# Design review: a minibinder against a Streptomyces HNH protein

The target is an HNH nuclease domain-containing protein from Streptomyces, possibly a single domain of it.

Target sequence: MARKVKELEGDQCQICGTALRYLNRPYSEAAHIRGLGRPHHGPDELQNLLCLCANCHVLFDGLEIYVAPDGLVRGTRGSREPRPLRRDPRHPMDEAHLGYHRNLCNLNARKPAAD

Starting binder, 94 residues: SDTVTVPLYDEDDEFLATVTLDLEEISSGGGELEVSVDGGDDIAVMAVLADSDDEPTLAIILFDDGVQYSAELDAEELEALREEGEYDASLEEQ

The two are predicted to dock like this:
Amino acid sequence: MARKVKELEGDQCQICGTALRYLNRPYSEAAHIRGLGRPHHGPDELQNLLCLCANCHVLFDGLEIYVAPDGLVRGTRGSREPRPLRRDPRHPMDEAHLGYHRNLCNLNARKPAAD
Amino acid sequence: SDTVTVPLYDEDDEFLATVTLDLEEISSGGGELEVSVDGGDDIAVMAVLADSDDEPTLAIILFDDGVQYSAELDAEELEALREEGEYDASLEEQ
């Protein structure tokens, strides 16, 4: 699944739009939205994956940025200008996984669940 | 109106918080549960009931001033919580 999400999104970061090259090849990282292991038990499927650059991957896994229900990427602590999530129309995504990650972000910031 | 409680400790057996859950919620259904938390000012908790045909589990995720902890009660532990009304949980720092 990791290779497929990167191919679908053309190795372009879905959060910041950066198209990195490394060793003369496109470079991106597949980020799981809801973590695969316990206690989260996120599925290994395209609906649970984002294609990100290294910087955004670190911030996303670190619960510093999240995808809001309106499709905007927001900073967990409110210090980031909202931007639409970049998404190829062929990339299936599940709001349940995005919502799970967002709830962890809000918990980390001591915010009520986003609704 | 029936509730159950889960006192939460870190890996050094230091108390972190007590969560209160609705008995009916943990006995049926799945997903994110309503949680009442009694702990420090910087404590926030999320509880999630994972629905499984054979082994339902309760995930507890706690943040204390930016530090993440978690535990998972397996099916036997969850049953003990329902039957006894209280179950101590030891959280692992993430």

The site combines a target helix bearing Tyr100, Asn103, Leu104, Leu107 and Asn108 with loop residues including Arg38 through His41, Leu63 and Arg110. The binder meets it mainly through strands 3 to 6. All structures and binding outcomes here are computed predictions, not experimental measurements. Each design mutates the baseline, the best binder so far.

## 1. E34D

Binder Glu34, on strand 3, has no steady target contact. The E34D variant is predicted to bind about as well as the baseline and is not kept. Aspartate makes no steady contact either, which probably explains the tie.

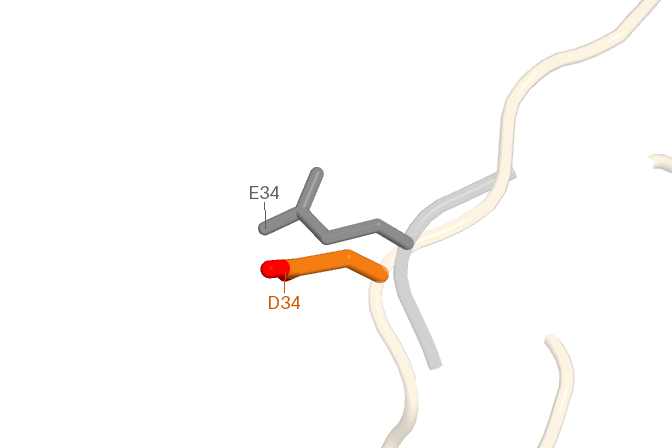
E34D, with no target residue near enough to draw; close-ups show old side chains gray, new ones orange and target residues blue. Only one of the repeated predictions is pictured each time, with dashes for its possible hydrogen bonds; some don't hold up in repeat predictions, and the text doesn't count them.

## 2. I43V

Binder Ile43, on strand 4, grazes target Arg110. I43V is expected to leave affinity intact, and the baseline stands. Valine loses that marginal contact, which likely contributes little.

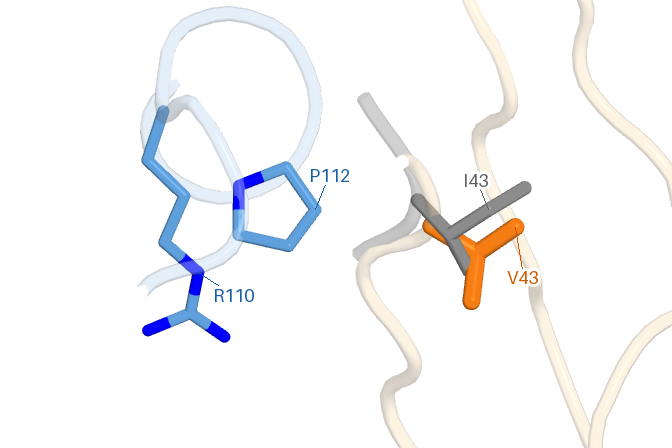
I43V with target Arg110 and Pro112.

## 3. E72S

Binder Glu72, on strand 6, lies against target Arg38 and His41, salt-bridging the former and hydrogen-bonding the latter. The binder bearing E72S underperforms the baseline in prediction and is dropped. No reliable pose emerges, but serine plausibly lacks the charge and reach these partners need.

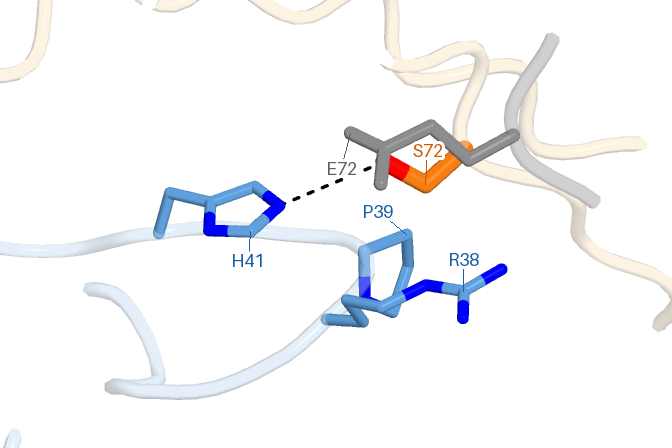
E72S with target Arg38, Pro39 and His41.

## 4. Q68M

Binder Gln68, on strand 6, only brushes target Leu63. Q68M appears highly beneficial to predicted binding and becomes the baseline.

Methionine rests against target His40. Binder Glu32, Ala50 and Ile61 also gain contact with target Tyr100, His41 and Pro39, respectively. A flexible nonpolar side chain suits a histidine ring and may help seat the whole sheet.

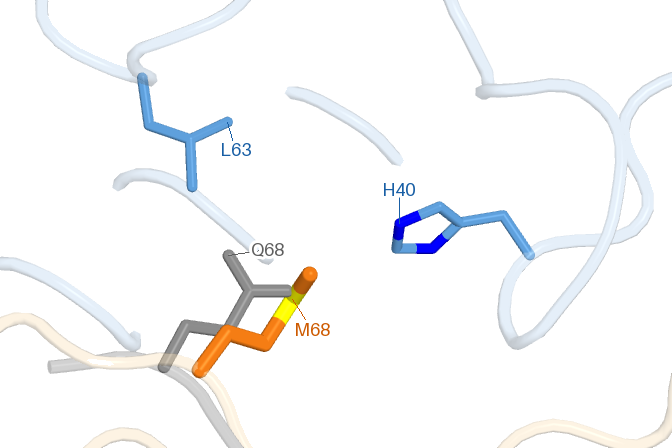
Q68M with target His40 and Leu63.

## 5. F63L

Binder Phe63, on strand 5, contacts target Leu63, Leu104, Leu107 and Asn108. Carrying F63L, the modelled complex appears as stable as the baseline, so phenylalanine stays.

Leucine keeps all these partners but Leu104, while binder Ala50 leaves target His41. This largely hydrophobic patch apparently does not require an aromatic ring.

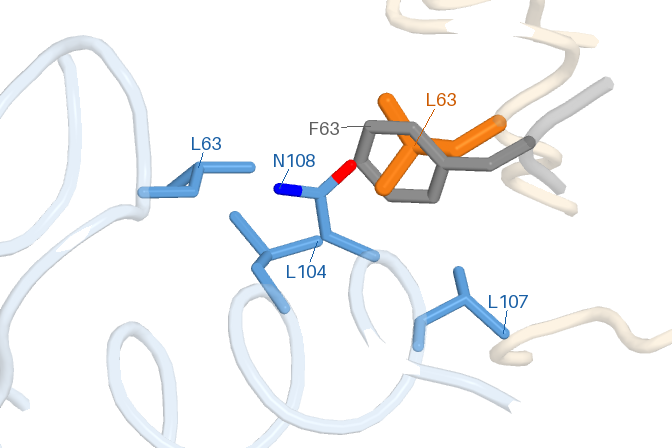
F63L with target Leu63, Leu104, Leu107 and Asn108.

## 6. E72A

E72A removes the binder carboxylate that pairs with target Arg38 and hydrogen-bonds to His41. Set against the baseline, this variant is predicted to be a far weaker binder and is discarded. Its pose is too uncertain to interpret, though losing those polar bonds is again a likely cause.

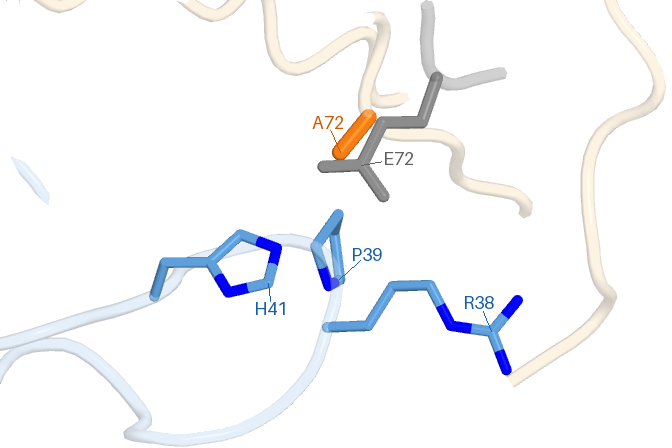
E72A with target Arg38, Pro39 and His41.

## 7. A59Q

Binder Ala59, on strand 5, lightly touches target Pro39. A59Q is expected to lower affinity sharply and is not kept.

Glutamine hydrogen-bonds to the target's Pro39 backbone and meets His41, and binder Met46 gains target Leu107. However, the binder's Glu32, Ala50 and Ile61 lose the contacts that came with Q68M. The longer side chain may displace its neighbours.

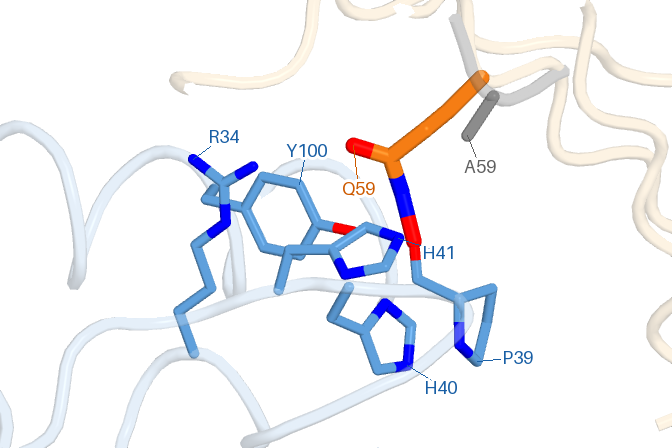
A59Q with target Arg34, Pro39, His40, His41 and Tyr100.

## 8. A50S

Binder Ala50, on strand 4, sits against target His41. The design bearing A50S is predicted to underperform the baseline and is set aside.

Serine finds no steady partner. Binder Glu32 and Val48 lose target Tyr100, although binder Ala44 gains target Leu107. An unpartnered hydroxyl probably suits this spot less than a methyl group does.

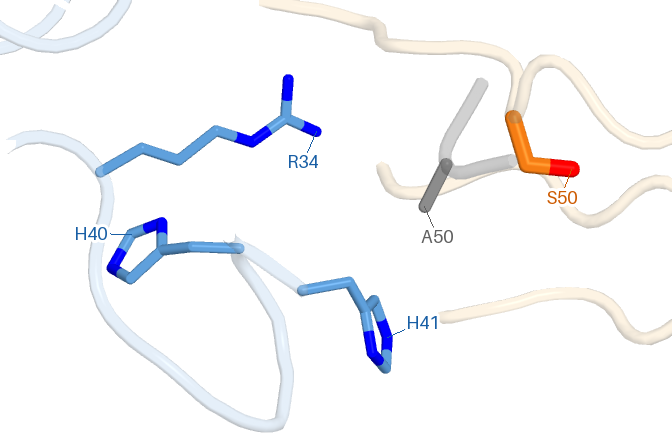
A50S with target Arg34, His40 and His41.

## 9. S70A

Binder Ser70, on strand 6, lies against target Pro39. S70A appears strongly detrimental to predicted binding, so serine stays.

Alanine still touches Pro39, and binder Ala44 gains target Leu107, but binder Glu32, Met68 and Gln94 lose target Tyr100, His40 and Pro39, respectively. The hydroxyl may support the local geometry; its own contacts do not explain so large a loss.

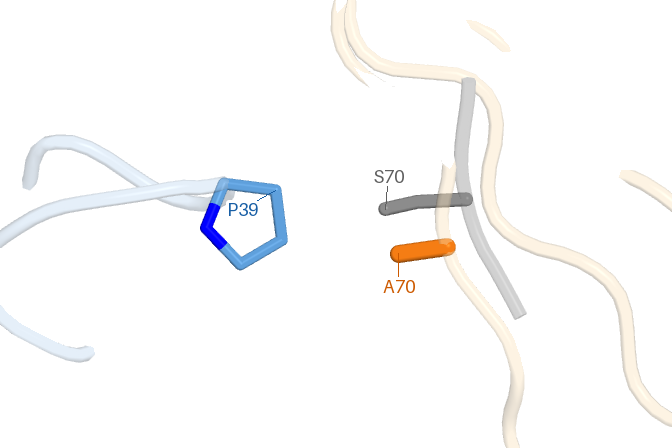
S70A with target Pro39.

## 10. Q94K

The binder's terminal Gln94 rests on target Pro39. Carrying Q94K, the modelled complex appears much less stable than the baseline, which stands.

Lysine only skims target Arg38 and Pro39. Other binder contacts with target Tyr100 and His41 thin out, while those with Leu107 grow. Repulsion between lysine and Arg38 may shift the binder.

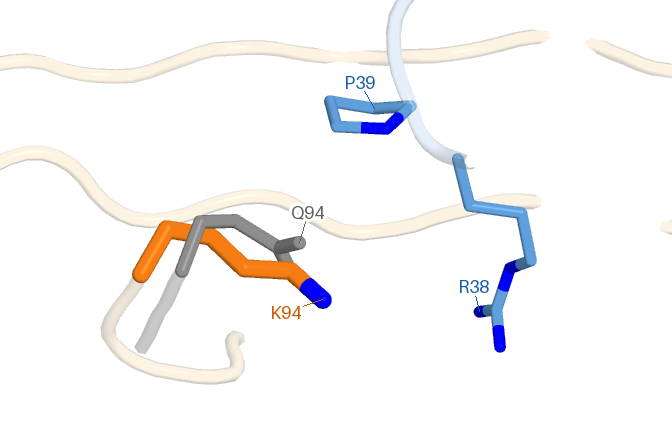
Q94K with target Arg38 and Pro39.

## 11. I61W

Binder Ile61, on strand 5, spans target Pro39 and Leu104. The I61W variant is predicted to bind far more weakly than the baseline and is dropped.

Tryptophan keeps those partners and adds target His40. Other contacts rearrange: despite gains around target Leu107 to Arg110, binder Glu32 and Met46 lose target Tyr100, and binder Phe63 loses target Leu63. The bulky ring probably distorts the central fit.

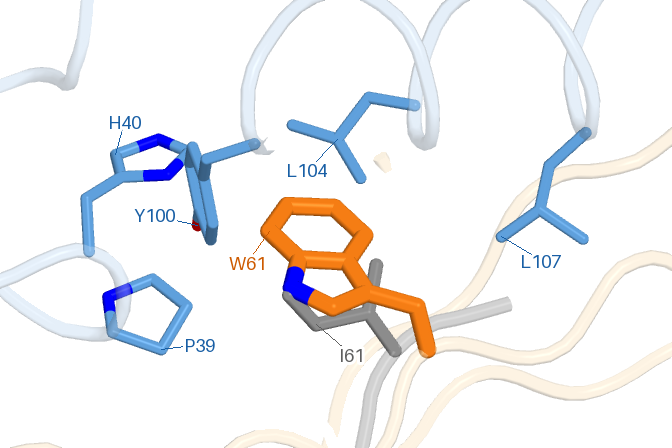
I61W with target Pro39, His40, Tyr100, Leu104 and Leu107.

## 12. A44V

Binder Ala44, on strand 4, contacts target Arg110 in this baseline. A44V is expected to lower affinity greatly and is not kept.

Valine meets target Leu107 instead. Binder Ala59 settles on target Pro39, but binder Glu32, Ala50 and Met68 lose target Tyr100, His41 and His40, respectively. The branched side chain may tilt the sheet.

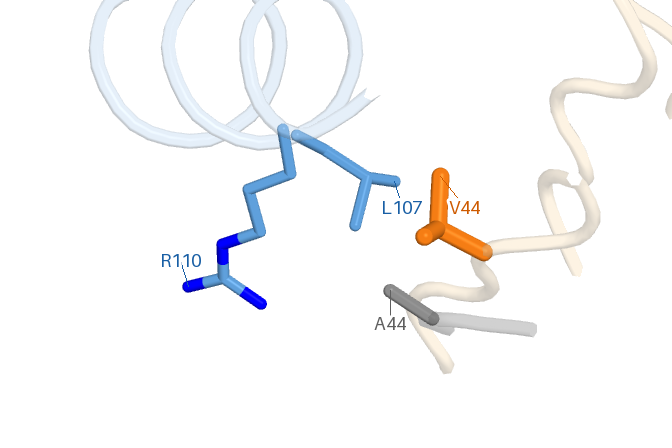
A44V with target Leu107 and Arg110.

## 13. V48I

Binder Val48, on strand 4, lies against target Tyr100. The design bearing V48I falls far below the baseline in predicted binding and is discarded.

Isoleucine retains Tyr100, but binder Glu32 and Met46 lose it, and binder Ala50 leaves target His41. Even an extra methylene may hold the neighbouring surfaces apart.

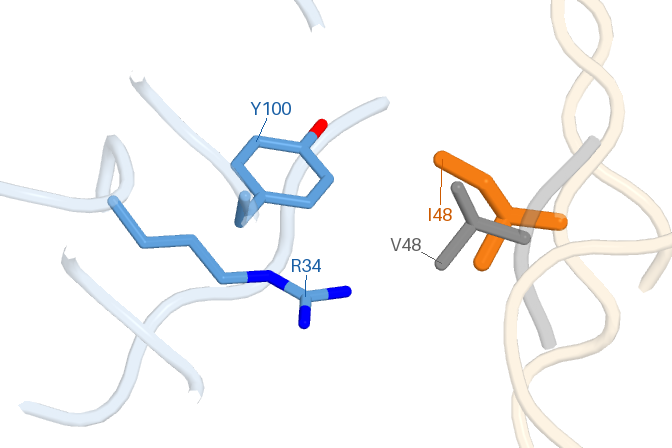
V48I with target Arg34 and Tyr100.

## 14. G29E

Binder Gly29 sits in a loop without steady target contact. G29E appears strongly beneficial to predicted binding and joins Q68M in the baseline.

Glutamate lies against target Ala96. The backbones of binder Glu29 and Gly30 hydrogen-bond to target Asn103, and that of binder Ser28 to target Arg34. Binder Glu32 trades target Tyr100 and Asn103 for Leu107. Glu29 forms no salt bridge, so the gain may come from a less flexible loop that presents its backbone to the target.

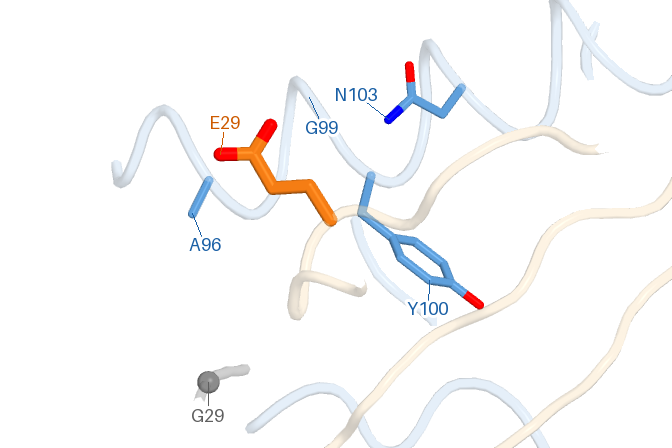
G29E, the old binder overlaid on the new pose, with target Ala96, Gly99, Tyr100 and Asn103.

## 15. S28E

Binder Ser28, in the same loop, hydrogen-bonds through its backbone to target Arg34. Carrying S28E, the modelled complex appears as stable as the baseline, so serine stays.

The bond persists, probably because it does not depend on the side chain. Binder Met46 loses target Leu107 at no evident cost.

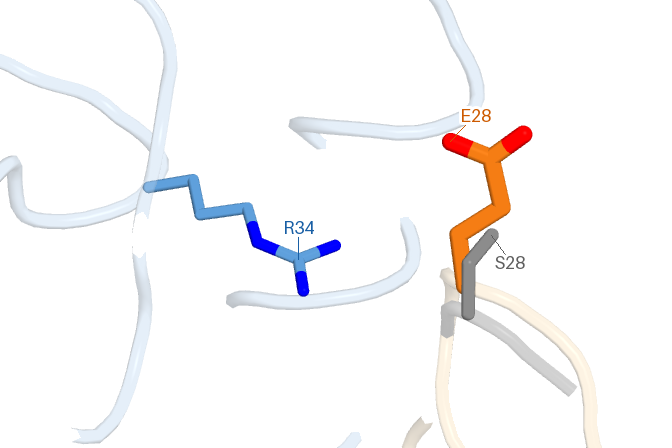
S28E with target Arg34.

## 16. E92D

Binder Glu92, in a loop near the chain's end, salt-bridges target Arg38. The E92D variant is predicted to be a much weaker binder than the baseline and is dropped.

Aspartate has no steady partner, presumably for lack of reach. Binder Ser28 and Glu29 also lose their target contacts, while binder Glu32 returns to target Asn103, suggesting a wider shift.

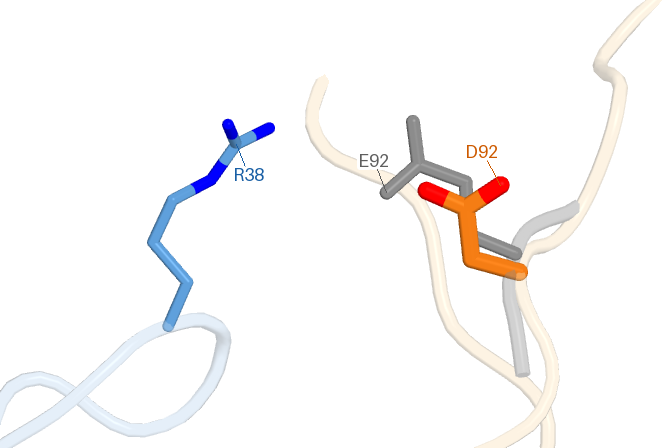
E92D with target Arg38.

## 17. E72D

Binder Glu72 now touches target Arg38 and His41 and hydrogen-bonds to the latter. E72D is expected to lower affinity steeply and is not kept.

Aspartate retains the hydrogen bond and salt-bridges Arg38, but no longer nestles against His41. The binder's Glu29 and Gly30 lose their backbone bonds to target Asn103, and Glu29 nears the like-charged target Asp94. The shorter acid may pull the binder out of position to reach its partners.

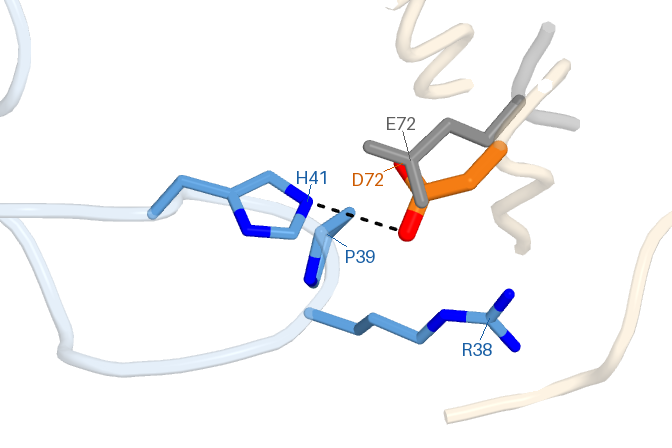
E72D with target Arg38, Pro39 and His41.

## The best design and what the target wants

The best design carries Q68M and G29E. It is predicted to bind far better than the start, with a confidently modelled interface.

Final sequence: SDTVTVPLYDEDDEFLATVTLDLEEISSEGGELEVSVDGGDDIAVMAVLADSDDEPTLAIILFDDGVMYSAELDAEELEALREEGEYDASLEEQ

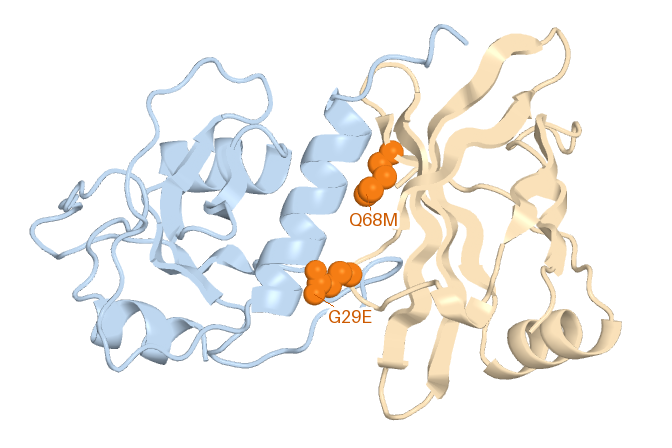
The final complex, target pale blue and binder pale orange, with the side chains changed by G29E and Q68M as orange spheres.

At the target's Arg38 to His41 loop, the predictions favor long acids: binder Glu72 against Arg38 and His41, and binder Glu92 paired with Arg38. They also favor methionine at binder position 68 for target His40, alanine at 50 for His41, and serine at 70 and glutamine at 94 for Pro39.

Along the target helix, they favor a close-fitting nonpolar surface of binder Val48, Ile61 and either phenylalanine or leucine at 63. Binder Met46 also lies here but is untested. Glutamate at binder position 29 is preferred to glycine, with the loop backbone bonding to target Asn103 and Arg34.

In the binder, the predictions argue against added bulk at 44, 48, 59 and 61, shorter side chains at 72 and 92, serine at 50, alanine at 70 and lysine at 94. They favor a fit that engages the target's loop and helix together over a local contact gained at the expense of its neighbours.